# Reshaping a nanobody against an MD-2-related lipid-recognition protein

The target is an MD-2-related lipid-recognition domain-containing protein from Obtectomera.

Target sequence: MKPLIIFCVLSLASCISSETPAAQCVGQEFDNLQERIQITPCGKSRCKLTKGSVTTVTFKFKPKTVVKSLTNNVYADIAGLPLPFLGVTGSDACPNVKKAEDGSPAPCPLQPDQEYVYTNSFPIEAYYPQVDLRVHWALHDGKRDVICFEVPAVITPGKKKAQLN

Starting nanobody sequence: QVQLVESGGGLVQAGASLRLSCAASGSISDDDIVLMGWYRQAPGKQRELVAAIYPESGRTNYADSVKGRFTISRDRAKNMVYLQMNSLKPEDTAVYYCNFLILISKEYYTSWGQGTQVTVSS

The two are predicted to dock like this:
């Protein structure tokens, strides 16, 4: 059985993995968070973020109310010091949402009690420091987070650039 | 090891101003500093972020309770960070700590100073 079936076994949600060590955000609780969050690539204890690469986050959520707007709230918490993720935080998330059922685009407004998949990518910039960090990612509709998670990670050097010197 | 020394605390009346300073001792390059921040802890409460500065982007971040009253700044050449605290209130009473996050030679370094007491009388 090829990883293609695991990767694409459901045309939409083939990338959701329970191996991602996603944790609840402080003061919040989302049902089945581990099943909802995938980071690719990622290990069981933390995600290794290689400079020069792109890391993809994918999470599945079900709103409780109509979602007319959706904003990314993304931080890198370094040593207990959260940093705004420059260029991402405050951006519009609606264009990145699809219906979980069939992968079709799902522009806002989103409907309650329907499953959606949000996908976005983290470019691991060469200028990023090599640190242990917690990635904090929330989608906010102006009133509440429709999903939020934190994941432990480490930023590592780019292998091609470091090895070719 | 990098050591941080906070200074500038004291006892003041409500409405007054104070300027806190944080100096890093030891050999550090500005290019190695990832984050400079001020935190505070009041008796019986958790330590909270007050203000942070991100050297690469120049962006700052403030707790809602201090926006418009406090200003963080730095002297790049001296590896100093400052907190200008204006219009002080009794609820600003706390021990104030700075933290530098530094990356040198693929080793992660961080340290906290012992803090400086700020007491605002009503």
């Amino acid at each position: 059985m090829k990883p293609l079936i695991i990767f694409c076994v459901l045309s939409l949600a083939s990338c959701i993995s329970s191996e991602t060590p996603a944790a609840q955000c402080v003061g919040q609780e989302f049902d089945n968070l581990q099943e909802r969050i995938q980071i690719t690539p990622c290990g069981k204890s933390r995600c290794k973020l290689t400079k020069g690469s792109v890391t993809t986050v994918t999470f599945k959520f079900k709103p409780k109310t109509v979602v007319k707007s959706l904003t990314n709230n993304v931080y890198a918490d370094i040593a207990g010091l959260p940093l705004p993720f420059l260029g991402v935080t405050g951006s519009d998330a609606c264009p990145n949402v699809k219906k979980a059922e069939d992968g079709s685009p799902a522009p806002c407004p989103l409907q309650p009690d329907q499953e959606y998949v949000y996908t976005n990518s983290f470019p691991i910039e060469a200028y990023y420091p090599q640190v242990d960090l917690r990635v904090h990612w929330a989608l906010h509709d102006g009133k509440r987070d429709v999903i939020c998670f934190e994941v432990p990670a480490v930023i590592t050097p780019g292998k091609k650039k470091a090895q070719l010197n | 090891q990098v050591q941080l020394v906070e200074s500038g605390g004291g006892l003041v009346q409500a409405g007054a101003s104070l300027r806190l300073s944080c100096a890093a001792s030891g050999s550090i390059s500005d290019d190695d500093i990832v984050l400079m921040g001020w935190y505070r802890q009041a008796p019986g409460k958790q330590r909270e972020l007050v203000a942070a500065i991100y050297p690469e982007s120049g962006r700052t971040n403030y707790a809602d309770s201090v926006k418009g009253r406090f200003t963080i700044s730095r002297d790049r050449a001296k590896n100093m960070v400052y907190l200008q605290m204006n219009s002080l209130k009794p609820e600003d009473t706390a021990v104030y700590y700075c933290n530098f996050l530094i990356l040198i030679s693929k080793e992660y370094y961080t340290s906290w100073g012992q803090g400086t007491q700020v007491t605002v009388s009503s």

Every structure and binding effect described here is a computed prediction, not a measurement.

## The nanobody's CDR loops

The first candidate swaps N to D at position 61 of the binder, in CDR2 (numbering simply counts along each chain). The starting design is our reference, the best design so far, but it has no reliable placement on the target, so none of its residues has a known partner. In the model, this swap appears to leave binding essentially unaffected. The placement stays uncertain, and trading an amide for a negative charge of similar size brings no evident benefit. The reference stays.

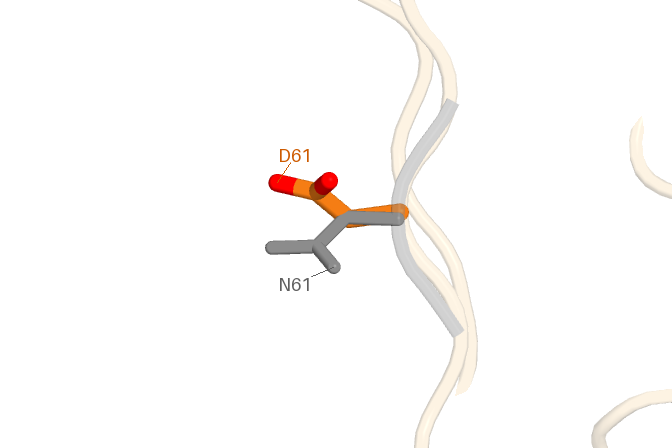
N to D at position 61, with the old side chain gray and the new one orange; target residues, blue in these close-ups, are too distant to be drawn here. Dashes in these pictures mark polar contacts in a single prediction; some don't hold up in repeat predictions, and the text doesn't count them.

The next candidate combines L to P at position 35, in CDR1, with Y to N at position 54, in CDR2. As a variant of the reference, it is predicted to be a weaker binder and is set aside. It has no dependable pose to interpret, although in general proline constrains the backbone, and asparagine offers much less packing surface than tyrosine.

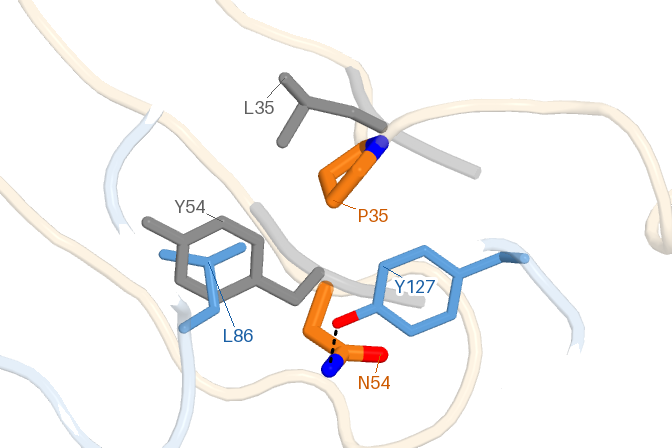
L to P at position 35 and Y to N at position 54, with target L86 and Y127.

Another candidate pairs L to I at position 35 with L to G at position 101, in CDR3. In summary, the prediction for this pair is a setback. Again there are no trustworthy contacts. Isoleucine keeps leucine's size while glycine removes the side chain, so position 101 is the more natural suspect, but neither swap is tested alone.

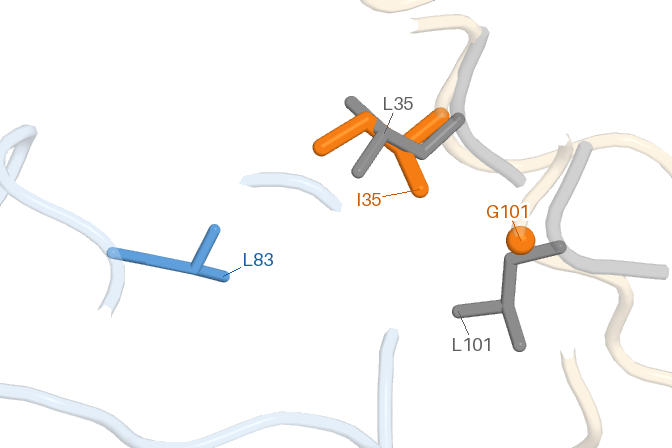
L to I at position 35 and L to G at position 101, with target L83.

Now take V to M at position 34, in CDR1, together with L to S at position 101. Carrying these swaps, the nanobody is expected to be a weaker binder than the reference. Its placement remains unsettled. Either the longer, more flexible methionine or the loss of a hydrophobic leucine could be responsible.

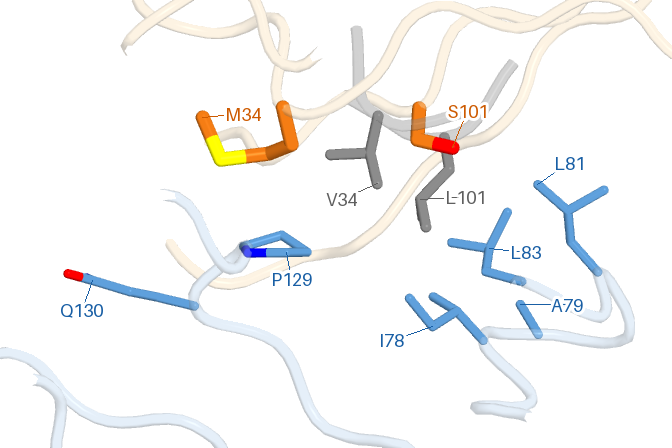
V to M at position 34 and L to S at position 101, with target I78, A79, L81, L83, P129 and Q130.

The following candidate replaces two binder asparagines: N to G at position 61 and N to L at position 99, in CDR3. As a result, predicted affinity is lost. Glycine adds backbone freedom and leucine adds hydrophobic surface, but without a credible pose there are no contacts to explain the loss.

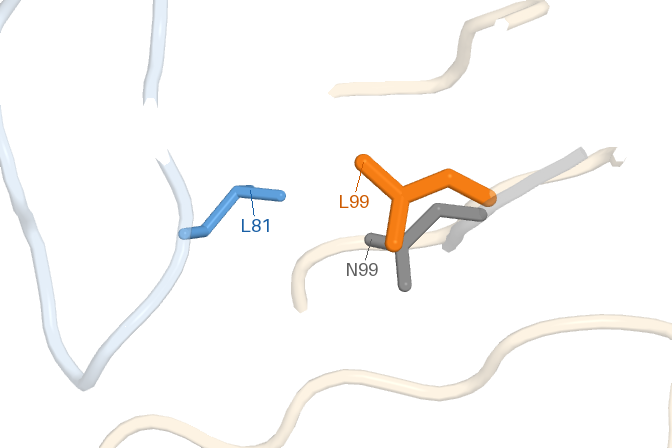
N to L at position 99, with target L81.

Next come E to W at position 56, in CDR2, and L to F at position 101. What is modeled here is a pair of added aromatic side chains, and they appear to impair binding. No clear binding mode emerges, which suggests that extra hydrophobic bulk is not enough in itself.

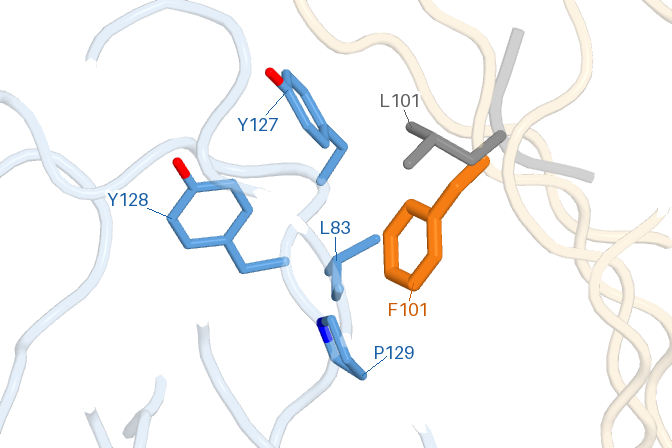
L to F at position 101, with target L83, Y127, Y128 and P129.

Consider L to N at position 35 with K to L at position 106, which takes a leucine out of CDR1 and adds one to CDR3. This variant of the reference is computed to bind more weakly. Its position on the target is too uncertain to show why, and the starting design remains the reference.

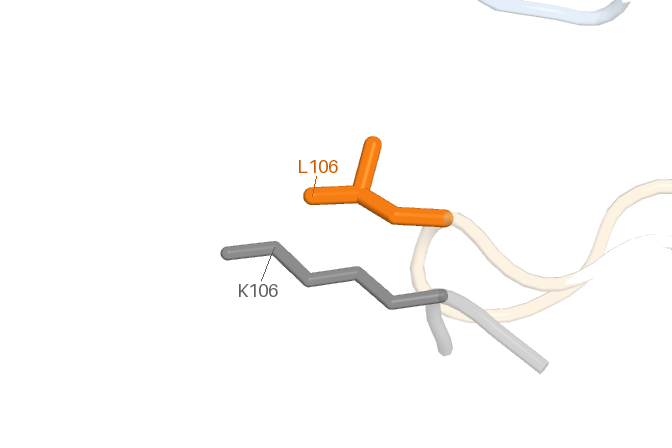
K to L at position 106, with no target residue near enough to be drawn.

The next candidate makes the swaps V to I at position 34 and N to F at position 61, where the old residues still have no assignable partners. The predicted verdict is an improvement, and this design becomes the reference.

The nanobody now adopts a definite pose. Its I34 rests against target P129 and V131, while its F61 lies against target P84 and Y127. These target loop residues offer largely nonpolar surfaces, which plausibly suit a larger aliphatic side chain and an aromatic ring. The swaps arrive together, so the credit belongs to the pair.

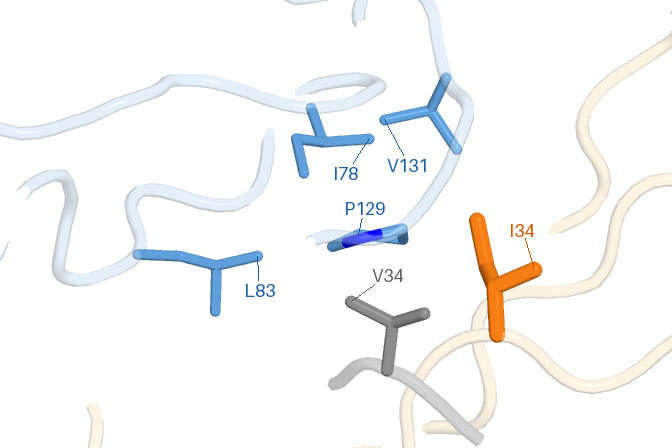
V to I at position 34, with target I78, L83, P129 and V131.

## Around the target's Y127 loop

In the new reference, binder Y54 touches target Y127 and P129, and binder R59 also leans on Y127. The candidate changes Y to R at position 54 and R to Q at position 59. With these swaps, the nanobody is expected to be a far weaker binder than the reference. The well-defined pose disappears, and neither swap is kept. Tyrosine rings fit well against proline and other aromatics, so losing Y54 is a likely cause, though the glutamine may contribute.

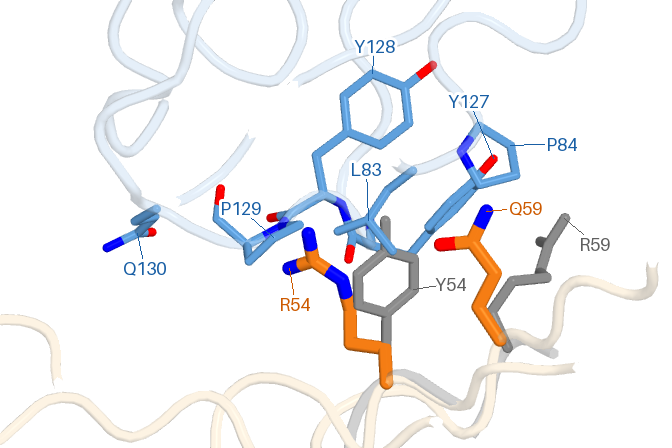
Y to R at position 54 and R to Q at position 59, with target L83, P84, Y127, Y128, P129 and Q130.

A single swap follows: Y to W at position 108, in CDR3. The binder's tyrosine contacts target A79, V131 and D132, and hydrogen-bonds to the D132 backbone. As a result of this swap, a great deal of predicted affinity is lost. The model can no longer place the nanobody reliably. Tryptophan is bulkier and lacks the hydroxyl, so this site probably depends on tyrosine's shape or hydrogen bonding as well as its aromatic character. Y108 stays.

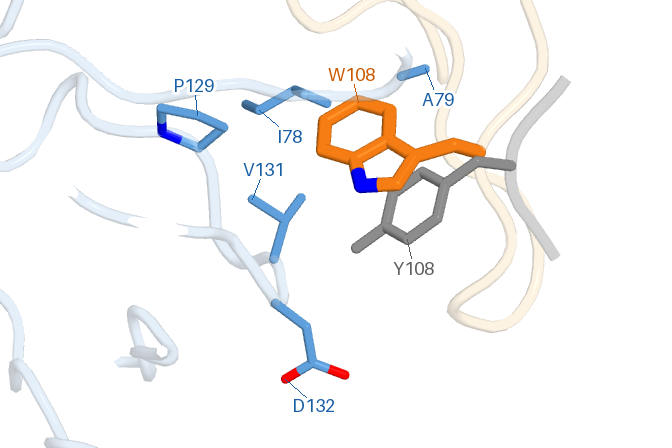
Y to W at position 108, with target I78, A79, P129, V131 and D132.

The next candidate carries R to Y at position 59 and F to V at position 61. Beforehand, binder R59 meets target Y127, and binder F61 meets target P84 and Y127. When modeled, the pair appears to enhance binding, and both swaps enter the reference.

Binder Y59 sits against target Y127, binder V61 touches target L86, and the nanobody's framework residue L49 picks up target L83. Contact between the tyrosine rings may be the advantage, but this candidate cannot tell us whether valine helps or is merely carried along.

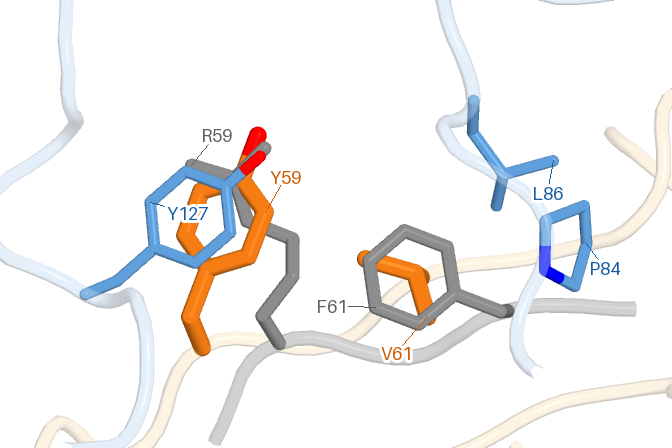
R to Y at position 59 and F to V at position 61, with target P84, L86 and Y127.

## Along the target's L81 to L83 strand

Now V to F at position 61 is combined with Y to E at position 109, in CDR3. Binder V61 touches target L86, whereas binder Y109 has no consistent partner. As a variant of the reference, this candidate is predicted to be a stronger binder, and it takes over that role.

The restored F61 covers target L83 and P84, and binder S57 gains a hydrogen bond to the backbone of target Y127. Binder E109 makes no lasting contact. With Y59 present, phenylalanine may fill the nonpolar patch better than valine, although an indirect effect of the glutamate cannot be excluded.

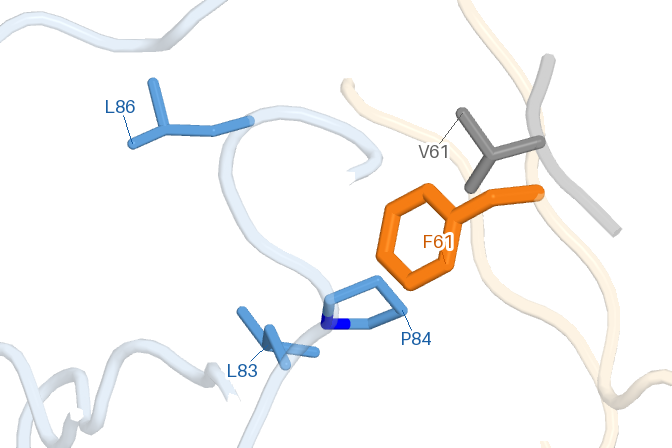
V to F at position 61, with target L83, P84 and L86.

Another candidate introduces L to M at position 35 and Y to M at position 54. In the reference, binder L35 rests on target L83, and binder Y54 on target Y127 and P129. In short, the computed result is a large setback, and the reference stands.

Binder M35 reaches both L81 and L83 of the target, but M54 retains only target P129. The binder's S57 hydrogen bond is gone, and its F61 trades target P84 for L86. One reading is that the Y54 ring holds CDR2 against the target loop in a way a flexible chain cannot, though position 35 may share the blame.

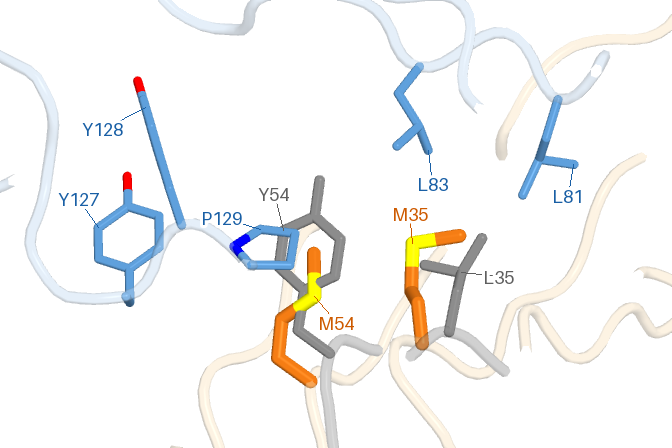
L to M at position 35 and Y to M at position 54, with target L81, L83, Y127, Y128 and P129.

The next swap is N to L at position 99, this time alone. The binder's asparagine lies against target L81. Carrying leucine, the nanobody is predicted to be a far stronger binder than the reference, which it replaces.

L99 touches the same target residue, so the gain probably comes from better-matched chemistry. A leucine side chain offers an amide no hydrogen bonds, but it packs readily with another leucine. The same swap fared poorly in the starting design alongside N to G at position 61. Perhaps the glycine masked its benefit, or perhaps it helps only once the surrounding interface is established.

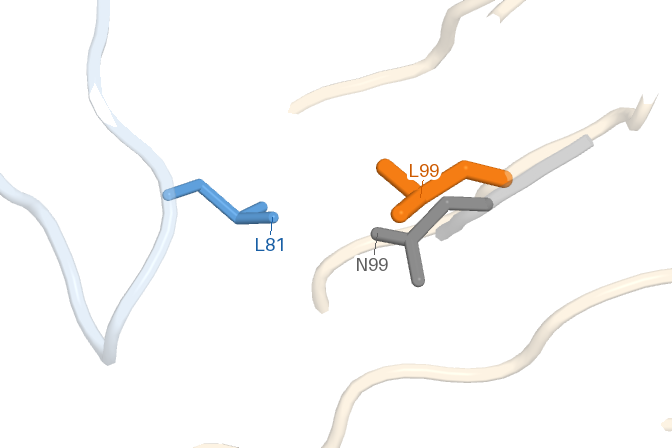
N to L at position 99, with target L81.

Consider now Y to S at position 59 with L to A at position 99. Binder Y59 both contacts and hydrogen-bonds to target Y127, and binder L99 meets target L81. With these swaps, much of the modeled affinity is lost, so neither is kept.

Binder S59 still touches target Y127 but without the hydrogen bond, and A99 only grazes target L81. The binder also loses the S57 hydrogen bond, the contact of Y54 with target Y128, and that of F61 with target L83. Its Y39 now meets target L81 and hydrogen-bonds to the P82 backbone, and its F61 reaches target L86, but these additions do not compensate. The smaller side chains likely leave gaps that let the interface shift.

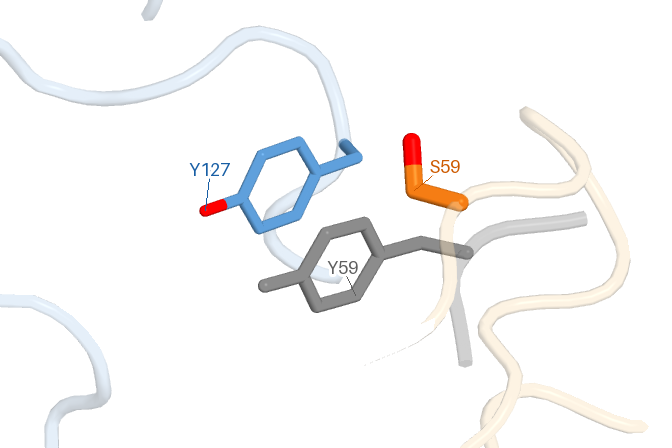
Y to S at position 59, with target Y127.

## The interface as a whole

The best design overall is the reference produced by the lone swap of N to L at position 99.

Its sequence: QVQLVESGGGLVQAGASLRLSCAASGSISDDDIILMGWYRQAPGKQRELVAAIYPESGYTFYADSVKGRFTISRDRAKNMVYLQMNSLKPEDTAVYYCLFLILISKEYETSWGQGTQVTVSS

Relative to the start, it carries V to I at position 34, R to Y at position 59, N to F at position 61, N to L at position 99 and Y to E at position 109. It is predicted to bind far better than the starting design, and its interface is modeled with confidence.

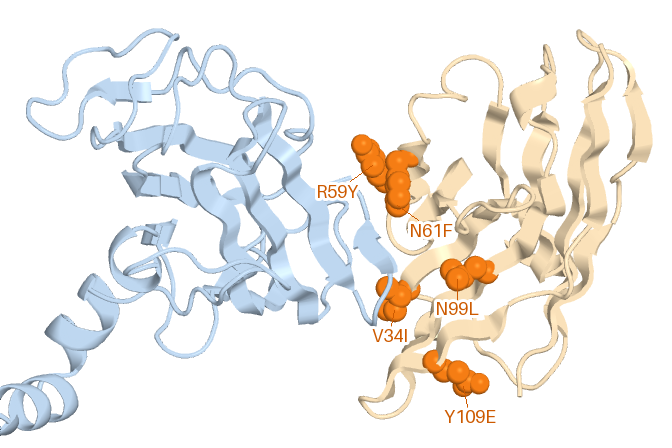
The whole final complex, with the target pale blue, the binder pale orange and the side chains that differ from the start as orange spheres.

Along the target's strand, the predictions favor hydrophobic side chains large enough to make close contact. The clearest case is leucine at binder position 99, which joins binder L101 and framework W112 against target L81, while L101 also reaches target I78. Binder L35, F61 and framework L49 cover the neighboring patch of target L83 and P84.

At the target's Y127 loop, the predictions favor rings supported by hydrogen bonds. That means tyrosines at binder positions 54 and 59, with S57 bonding to the target backbone. Further along, they favor isoleucine at binder position 34 against target P129 and V131, and tyrosine at position 108 bonding to the backbone of target D132.

They argue most directly against tryptophan at binder position 108 and against keeping a polar asparagine at position 99 once the interface has formed. Replacing binder L35, Y54 or L101, or shrinking positions 59 and 99, also looks best avoided, although that evidence comes only from paired swaps.